Side-chain swaps in a minibinder against a putative Cytophagales zinc protease domain

The site posed a problem of mixed chemistry: a binder had to cover hydrophobic side chains while accommodating the backbone polar groups and charged residues among them. The target was a putative ATP-dependent zinc protease domain-containing protein from Cytophagales, and the binder was a 68-residue miniprotein. All structures, and all judgments of whether binding rose, fell or held, were computed rather than measured.

Target sequence: MEIIGRNEFVDLPELGLFGLKAKIDTGAYRSAIHYHDLRIETINNVKTLIITLDLIGDQPVEKKFTDFKITKVKSSFGDKSKRYFIRTKMRIGDIEKMVDLSFSDRSDMRYPLLIGRKVLAKTFLVDVSAKYLHSQNSSD

Starting binder: QSVKEEIYRVLQEANEIILVIIADGYVVIEFKDGKELKLDANDKEVRRYRRYFIRLARYVQRELEKSQ

Here is the predicted structure of the unmutated complex.
């Protein structure tokens, strides 16, 4: 089991995102990444999830996914909404694993990535007194 | 093409990158299509993405080693 801090730098290589600031959230089951815009378009007869991300500096980028999942969730007010998930590679330190990642319109711009229990279980132990254990004091 | 536009291309097309070299004050990026970018590592905008470029370079190197 690898030890991580309450915050870490994370890579999502298949999305071309490197050095994302992540908050470890043991109160959440699933991991989530912040988005600015989300839409579905049909491109060449294939439904395509299109997500606008602004996770590094002020350079928003658009990412497209054809292999995504949709779930319906019911709010506490009874309203139904859709949540979109992808399965993608995630790297923390030297650990790489395939994870489910949902998209969330959250306002905490300091930590665009939240890592939940599904990623942590059987892989990571969280030291809540520490931050950035896998990139501190190095050229990172 | 401005430094910001070059960085945007890197962020957008990161999966097309086959080589990243950080040396001698530069970040050199080569894409699958043969195009190359050479960014001044001391440029203010490039420095904002220093962590990104270092981690991208390590990832690309690891992928190269796996293919051997």
């Amino acid at each position: 089991m690898e030890i991580i801090g309450r915050n870490e730098f994370v890579d999502l290589p298949e999305l071309g995102l490197f050095g994302l600031k992540a908050k470890i959230d043991t109160g959440a089951y699933r991991s989530a990444i912040h988005y600015h815009d989300l839409r579905i378009e049909t491109i060449n007869n294939v439904k395509t999830l299109i997500i606008t991300l602004d996770l590094i500096g002020d350079q928003p980028v658009e990412k497209k996914f054809t292999d995504f999942k949709i779930t319906k969730v019911k709010s506490s007010f009874g309203d139904k909404s859709k949540r979109y998930f992808i399965r993608t590679k995630m790297r923390i330190g030297d650990i790489e694993k395939m994870v489910d990642l949902s998209f969330s319109d959250r306002s905490d711009m300091r930590y665009p990535l939240l890592i939940g229990r599904k990623v942590l279980a059987k892989t990571f132990l969280v030291d809540v007194s520490a931050k950035y254990l896998h990139s501190q004091n190095s050229s990172d | 093409q401005s430094v910001k536009e070059e960085i945007y291309r890197v962020l957008q097309e990161a999966n097309e990158i086959i080589l990243v070299i950080i040396a001698d004050g530069y970040v050199v990026i080569e894409f699958k299509d043969g195009k190359e970018l050479k960014l001044d590592a001391n440029d203010k905008e490039v420095r904002r993405y220093r962590r990104y470029f270092i981690r991208l370079a390590r990832y690309v190197q690891r992928e190269l080693e796996k293919s051997q």

The starting binder met the target with two helices. Helix 1 lay against target Gly16 and the strand around Val61, while helix 2 crossed target Phe18 and Ile56. Below, every swap is in the binder, target residues are marked as such, and "the parent" means the best design at the time.

1. Asn15Asp + Glu36Lys + Leu56Ile. Asn15, in helix 1, had hydrogen-bonded to the backbone of target Glu14, and Leu56, in helix 2, had rested on target Phe18. Glu36, in strand 3, had no lasting contact. Versus the parent, the mutant was predicted to bind far worse. Asp15 only grazed the target, Ile56 still met target Phe18, and Arg51 lost target Phe9 and Gly19. A carboxylate near target Glu14 may have been repelled, though no swap was isolated.

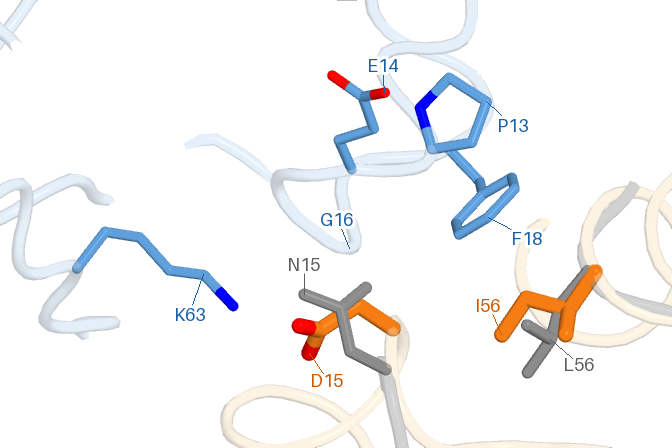
Asn15Asp + Leu56Ile near target Glu14, Gly16 and Phe18, with old side chains gray, new ones orange and target residues blue. Only one of the repeated predictions is pictured each time, with dashes for its possible hydrogen bonds; the discussion ignores those that don't recur across predictions.

2. Ala14Tyr + Arg62Trp. Ala14, in helix 1, had sat against target Gly16, and Arg62, in helix 2, against the like-charged target Arg91. Placed in the parent, the pair shifted predicted binding very unfavorably. Trp62 kept the contact, and Tyr14 hydrogen-bonded to the target backbone at Glu14 and Gly16, but binder Leu11, Gln12 and Asn15 lost their hydrogen bonds. The bulky tyrosine may have displaced helix 1.

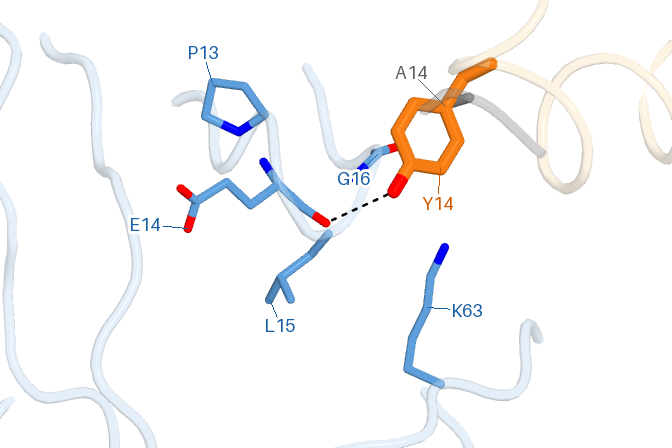
Ala14Tyr beside target Glu14, Leu15 and Gly16.

3. Leu11Arg + Ile54Arg. Leu11, in helix 1, had touched target Val61 and made a backbone hydrogen bond to target Lys63; Ile54, in helix 2, had brushed target Ser139. With these engineered in, the target was expected to find the binder a looser partner. Arg11 kept those contacts and bonded to the backbone of target Gln59, while Arg54 stayed peripheral. Losses elsewhere may have mattered more: Tyr52 left target Ile56, and Arg51 lost its bond to target Gly19.

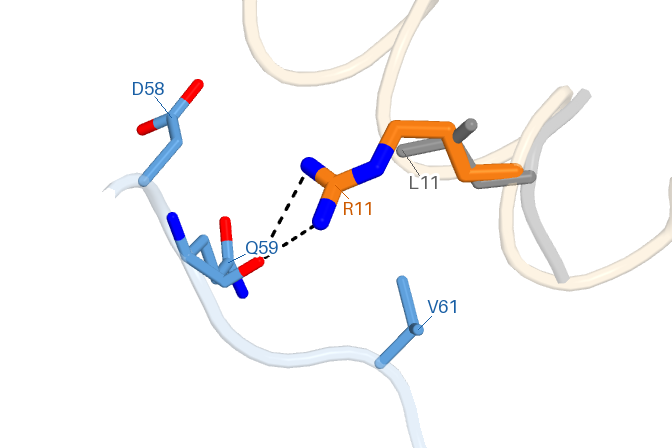
Leu11Arg with target Asp58, Gln59 and Val61.

4. Tyr49Ala + Tyr59Leu. In helix 2, Tyr49 had lain along the target loop at Ile56, Gly57 and Gln59, hydrogen-bonding to its backbone, while Tyr59 had covered target Pro13 and Phe18. The computed call: far worse. The mutant could not be placed reliably on the target, so its contacts were unknown. Removing both rings plausibly cost too much buried surface.

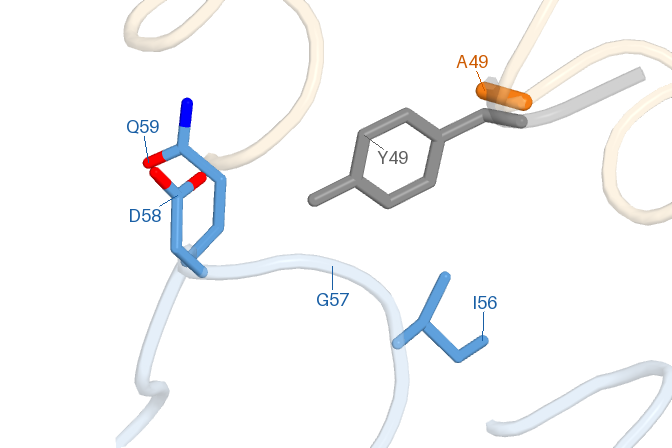
Tyr49Ala, overlaid on the parent's pose, with target Ile56, Gly57 and Gln59.

5. Ala14Lys + Arg48Leu + Arg50Leu. Ala14 had touched target Gly16; in helix 2, Arg48 had formed a salt bridge with target Asp58, and Arg50 had skimmed the target's C-terminus. Introducing these swaps sharply lowered predicted binding. No dependable arrangement emerged. Leucine could not have kept the salt bridge, and lysine may have crowded position 14, as suspected for tyrosine.

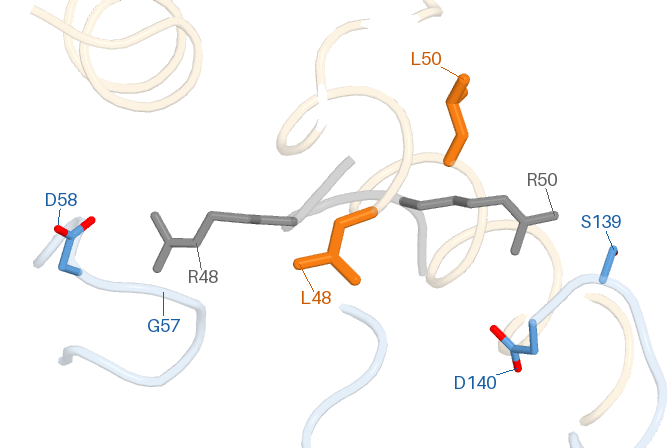
Arg48Leu + Arg50Leu, laid onto the parent's pose, with target Asp58, Ser139 and Asp140.

6. Arg50Ala + Leu56Ile + Glu63Lys. Of these helix 2 residues, only Leu56 had a substantial contact, with target Phe18; Arg50 had just reached the target's tail, and Glu63 target Lys89. The modelled mutant seemed to bind much less strongly than the parent, and its position was uncertain. Beta-branched isoleucine may have fitted the helix poorly, or the new lysine may have been repelled by target Lys89.

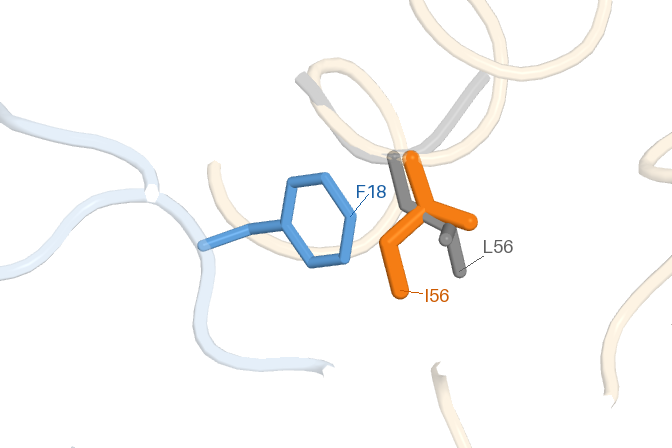
Leu56Ile next to target Phe18.

7. Leu11Thr + Arg55Asp + Arg58His. Leu11 had leaned on target Val61. In helix 2, Arg55 had lain against target Phe18 and paired with target Asp11, while Arg58 had grazed target Asp94. Versus the parent, this mutant was computed to bind far worse. It gave no trustworthy complex to inspect. Facing target Asp11 with another carboxylate was a likely penalty, since it would turn attraction into repulsion.

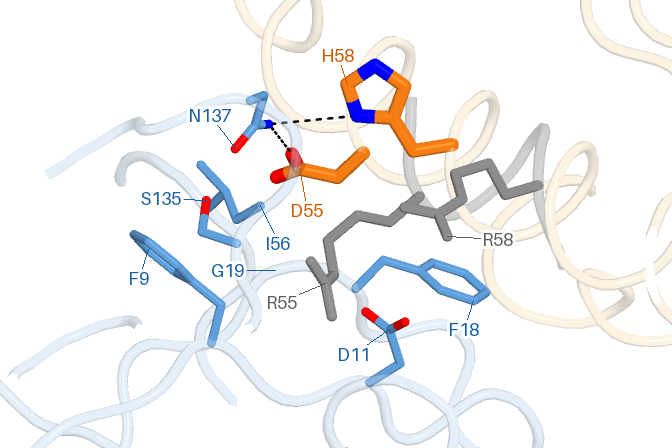
Arg55Asp + Arg58His with target Phe9, Asp11, Phe18 and Ser135.

8. Arg50Ala + Tyr52Phe + Arg55Gln. Tyr52, in helix 2, had nestled among target Leu17, Phe18 and Ile56 and hydrogen-bonded to the backbone of target Gly16. Arg55 had paired with target Asp11, and Arg50 had been marginal. In the parent, these swaps moved predicted binding steeply downward. The binding geometry was unresolved, but phenylalanine lacks the hydroxyl and glutamine the charge, so both polar anchors may have suffered.

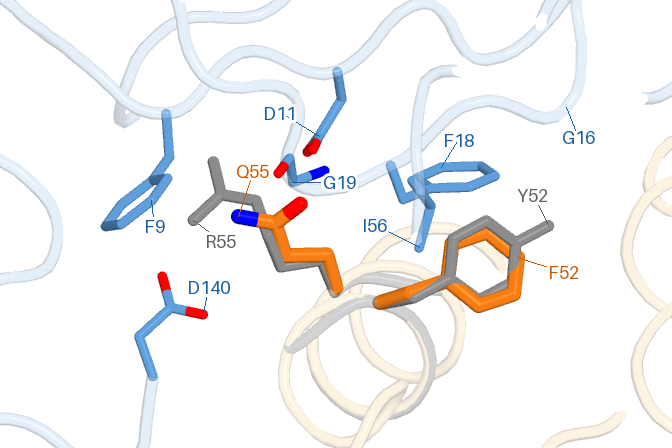
Tyr52Phe + Arg55Gln, superposed on the parent's pose, with target Asp11, Gly16, Phe18 and Ile56.

9. Arg55His + Leu56Met + Ser67Ala. Arg55 and Leu56 had shared target Phe18, with Arg55 also bridging to target Asp11; Ser67, at the end of helix 2, had no steady partner. With these built in, the target was predicted to find the binder a tighter partner, and the mutant became the parent. His55 hydrogen-bonded to target Asp11 and touched target Phe18 and Gly19, while Met56 stayed on target Phe18. Tyr59 gained target Lys89 and Arg91, and Arg62 bridged to target Asp94, although Gln12 lost its hydrogen bond. A compact polar ring beside flexible methionine may have seated helix 2 better.

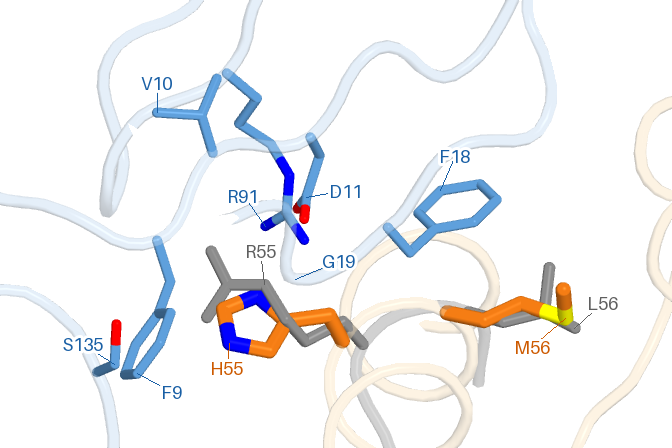
Arg55His + Leu56Met with target Asp11, Phe18 and Gly19.

10. Val28Ile + Tyr49His + His55Arg. Val28, in strand 2, had no lasting contact; Tyr49 had touched target Ile56, and His55 target Asp11, Phe18 and Gly19. The predicted call: worse. His49 kept its contact and Arg55 restored the salt bridge, but position 55 no longer covered target Gly19, and Tyr59 left target Arg91. Fit may have counted for more than charge at 55, although the other swaps could have contributed.

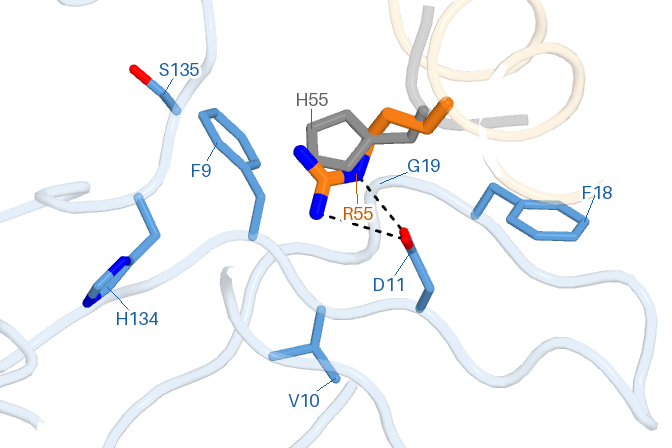
His55Arg with target Phe9, Asp11, Phe18 and Gly19.

11. Arg48Asn + Tyr49Val + Met56Ile. The old residues had engaged target Asp58, Ile56 and Phe18, respectively. Introducing the trio was predicted to lower binding greatly. No reliable placement was found. Likely costs included the missing charge at 48, the shorter reach at 49, and the addition of beta-branched residues to a helix.

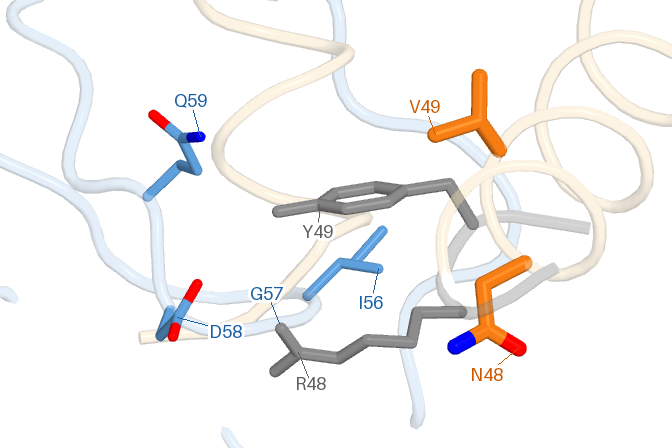
Arg48Asn + Tyr49Val, overlaid on the parent's pose, with target Ile56, Gly57 and Asp58.

12. Asn15Asp + Met56Leu. Asn15 had bonded to the backbone of target Glu14, and Met56 had rested on target Phe18. In the model, this mutant appeared to bind far less strongly than the parent. Leu56 kept the packing, but Asp15 had no stable contact, and Tyr59 lost its bond to target Lys89. As in mutant 1, aspartate near an acidic target residue was suspect, but both mutants also changed position 56.

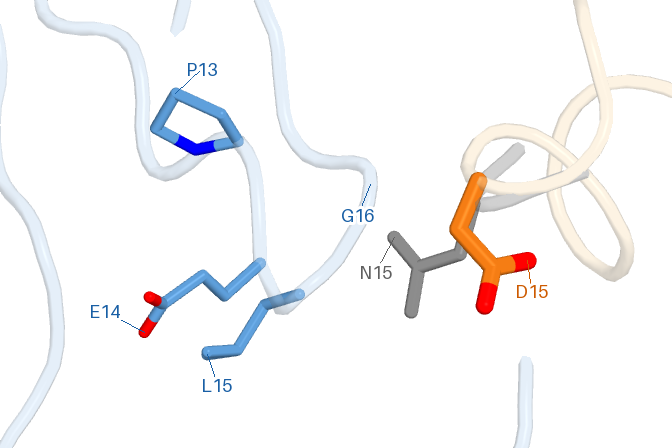
Asn15Asp with target Pro13, Glu14, Leu15 and Gly16.

13. Met56Ala + Arg58Met + Lys66Gln. Along helix 2, Met56 had touched target Phe18, Arg58 had brushed target Arg91 and the tail, and Lys66 had paired with target Glu96. Versus the parent, predicted binding was far worse. Ala56 still reached target Phe18 and Met58 met target Gln136, but the salt bridge vanished, as did the bond from Tyr59 to target Lys89. Thinner hydrophobic cover and the lost polar contacts were both plausible causes.

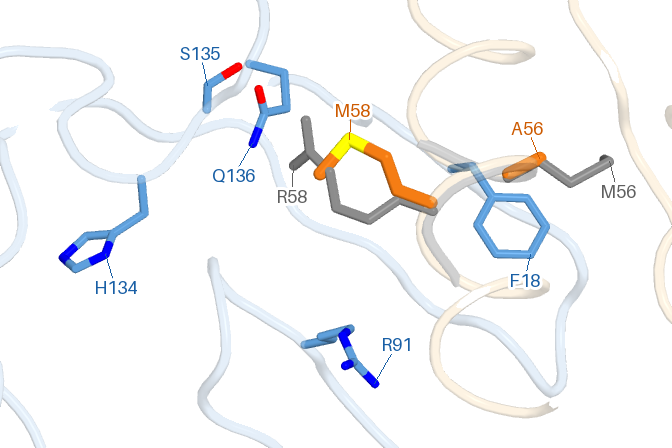
Met56Ala + Arg58Met with target Phe18, Arg91 and Gln136.

14. Arg50Gln + Tyr52Phe. Arg50 had scarcely met target Ser138, whereas Tyr52 had combined hydrophobic packing with its bond to target Gly16. Placed in the parent, the pair shifted computed binding very unfavorably. Gln50 made no steady contact. Phe52 held target Phe18 and Ile56 but lost target Leu17 and the hydrogen bond, and new contacts from Tyr49, Arg51 and His55 did not compensate. With position 50 so peripheral, the missing hydroxyl was the likelier cause.

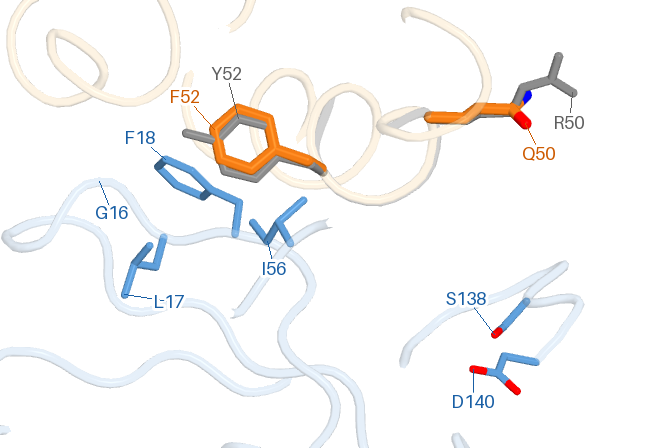
Arg50Gln + Tyr52Phe with target Gly16, Leu17, Phe18, Ile56 and Ser138.

15. Asn15Leu + Val60Leu. Asn15 had hydrogen-bonded to the backbone of target Glu14; Val60, in helix 2, had no regular contact. With both engineered in, the target was expected to find the binder a tighter partner, and this mutant became the parent. Binder Leu15 lay against target Glu14 and His55 gained target Phe9, while Tyr59 lost its bond to target Lys89. Nonpolar packing apparently could replace the hydrogen bond at 15. Leu60 stayed off the target but might have steadied the helix.

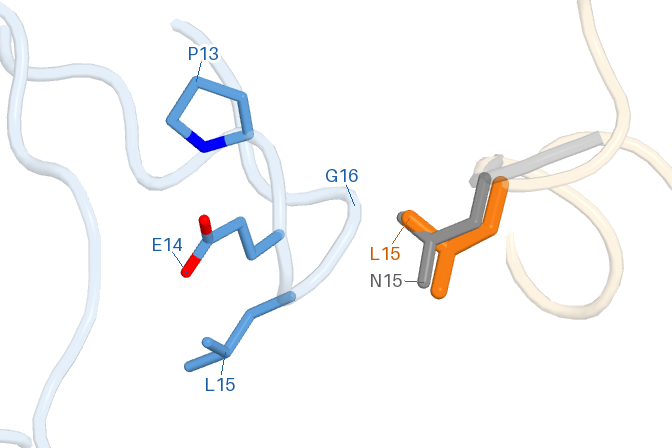
Asn15Leu with target Pro13, Glu14, Leu15 and Gly16.

16. Lys4Leu + Tyr52Val + His55Leu. Lys4, in helix 1, had grazed target Gln59. Tyr52 and His55 had both pressed on target Phe18 while hydrogen-bonding to target Gly16 and Asp11, respectively. The modelled call: far worse. No credible docked structure resulted. Aliphatic side chains could supply neither the flat rings nor their polar groups, which probably undermined the center of the interface.

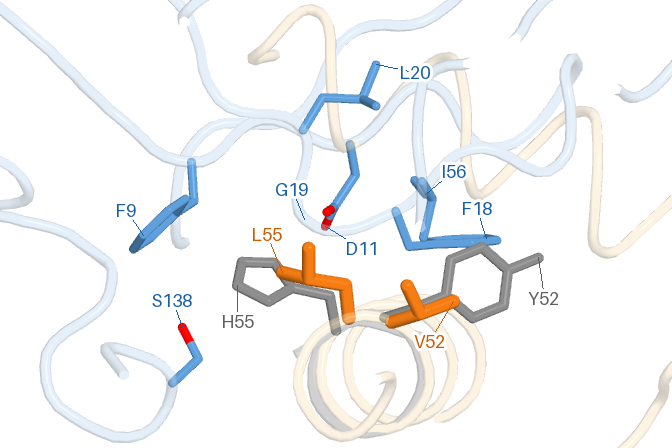
Tyr52Val + His55Leu, laid onto the parent's pose, with target Phe9, Asp11, Phe18 and Ile56.

17. Ala23Lys + Lys38Val. Neither Ala23, in strand 1, nor Lys38, in strand 3, had been in steady contact with the target. Introducing the swaps left predicted binding essentially intact, and the parent was retained. The new side chains also stayed clear of the target, which probably explained the indifference.

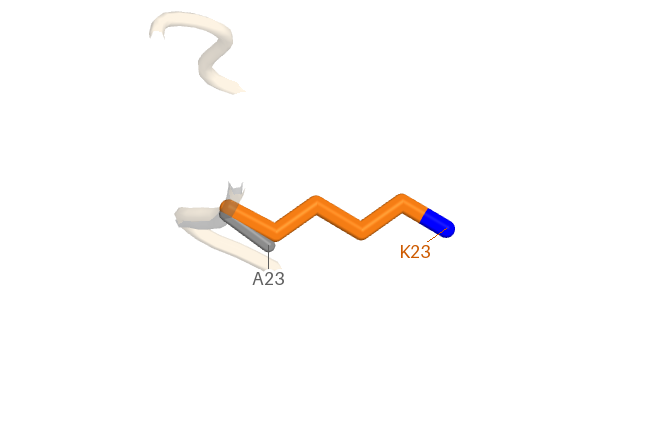
Ala23Lys, with no target residue near enough to draw.

The best design overall was mutant 15, which carried Asn15Leu + Arg55His + Leu56Met + Val60Leu + Ser67Ala. It was predicted to bind far better than the starting binder, with a confidently modelled interface.

Final binder: QSVKEEIYRVLQEALEIILVIIADGYVVIEFKDGKELKLDANDKEVRRYRRYFIHMARYLQRELEKAQ

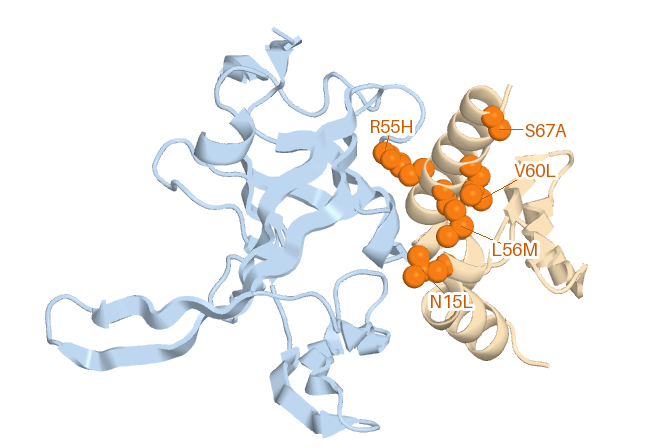
The final complex, with the target pale blue, the binder pale orange and side chains that differ from the start as orange spheres.

The predictions favored a binder whose helix 2 surrounded target Phe18 with Tyr52, His55, Met56 and Tyr59. Positions 52 and 55 appeared to want rings that could also hydrogen-bond, to the backbone of target Gly16 and to target Asp11, and position 56 a long, flexible hydrophobe. Tyr49 covered target Ile56, Arg51 held target Phe9 and Gly19, and basic residues at 48, 62 and 66 paired with target Asp58, Asp94 and Glu96. On helix 1, the favored residues were leucine at 11 against target Val61, a small side chain at 14, and leucine at 15 against target Glu14.

The predictions disfavored mutants with aspartate at 15 or 55, bulk at 14, isoleucine or alanine at 56, a replacement for tyrosine at 49 or 52, or a neutral residue at 48, 62 or 66. Because every mutant combined swaps, each of these single-position preferences remained an inference.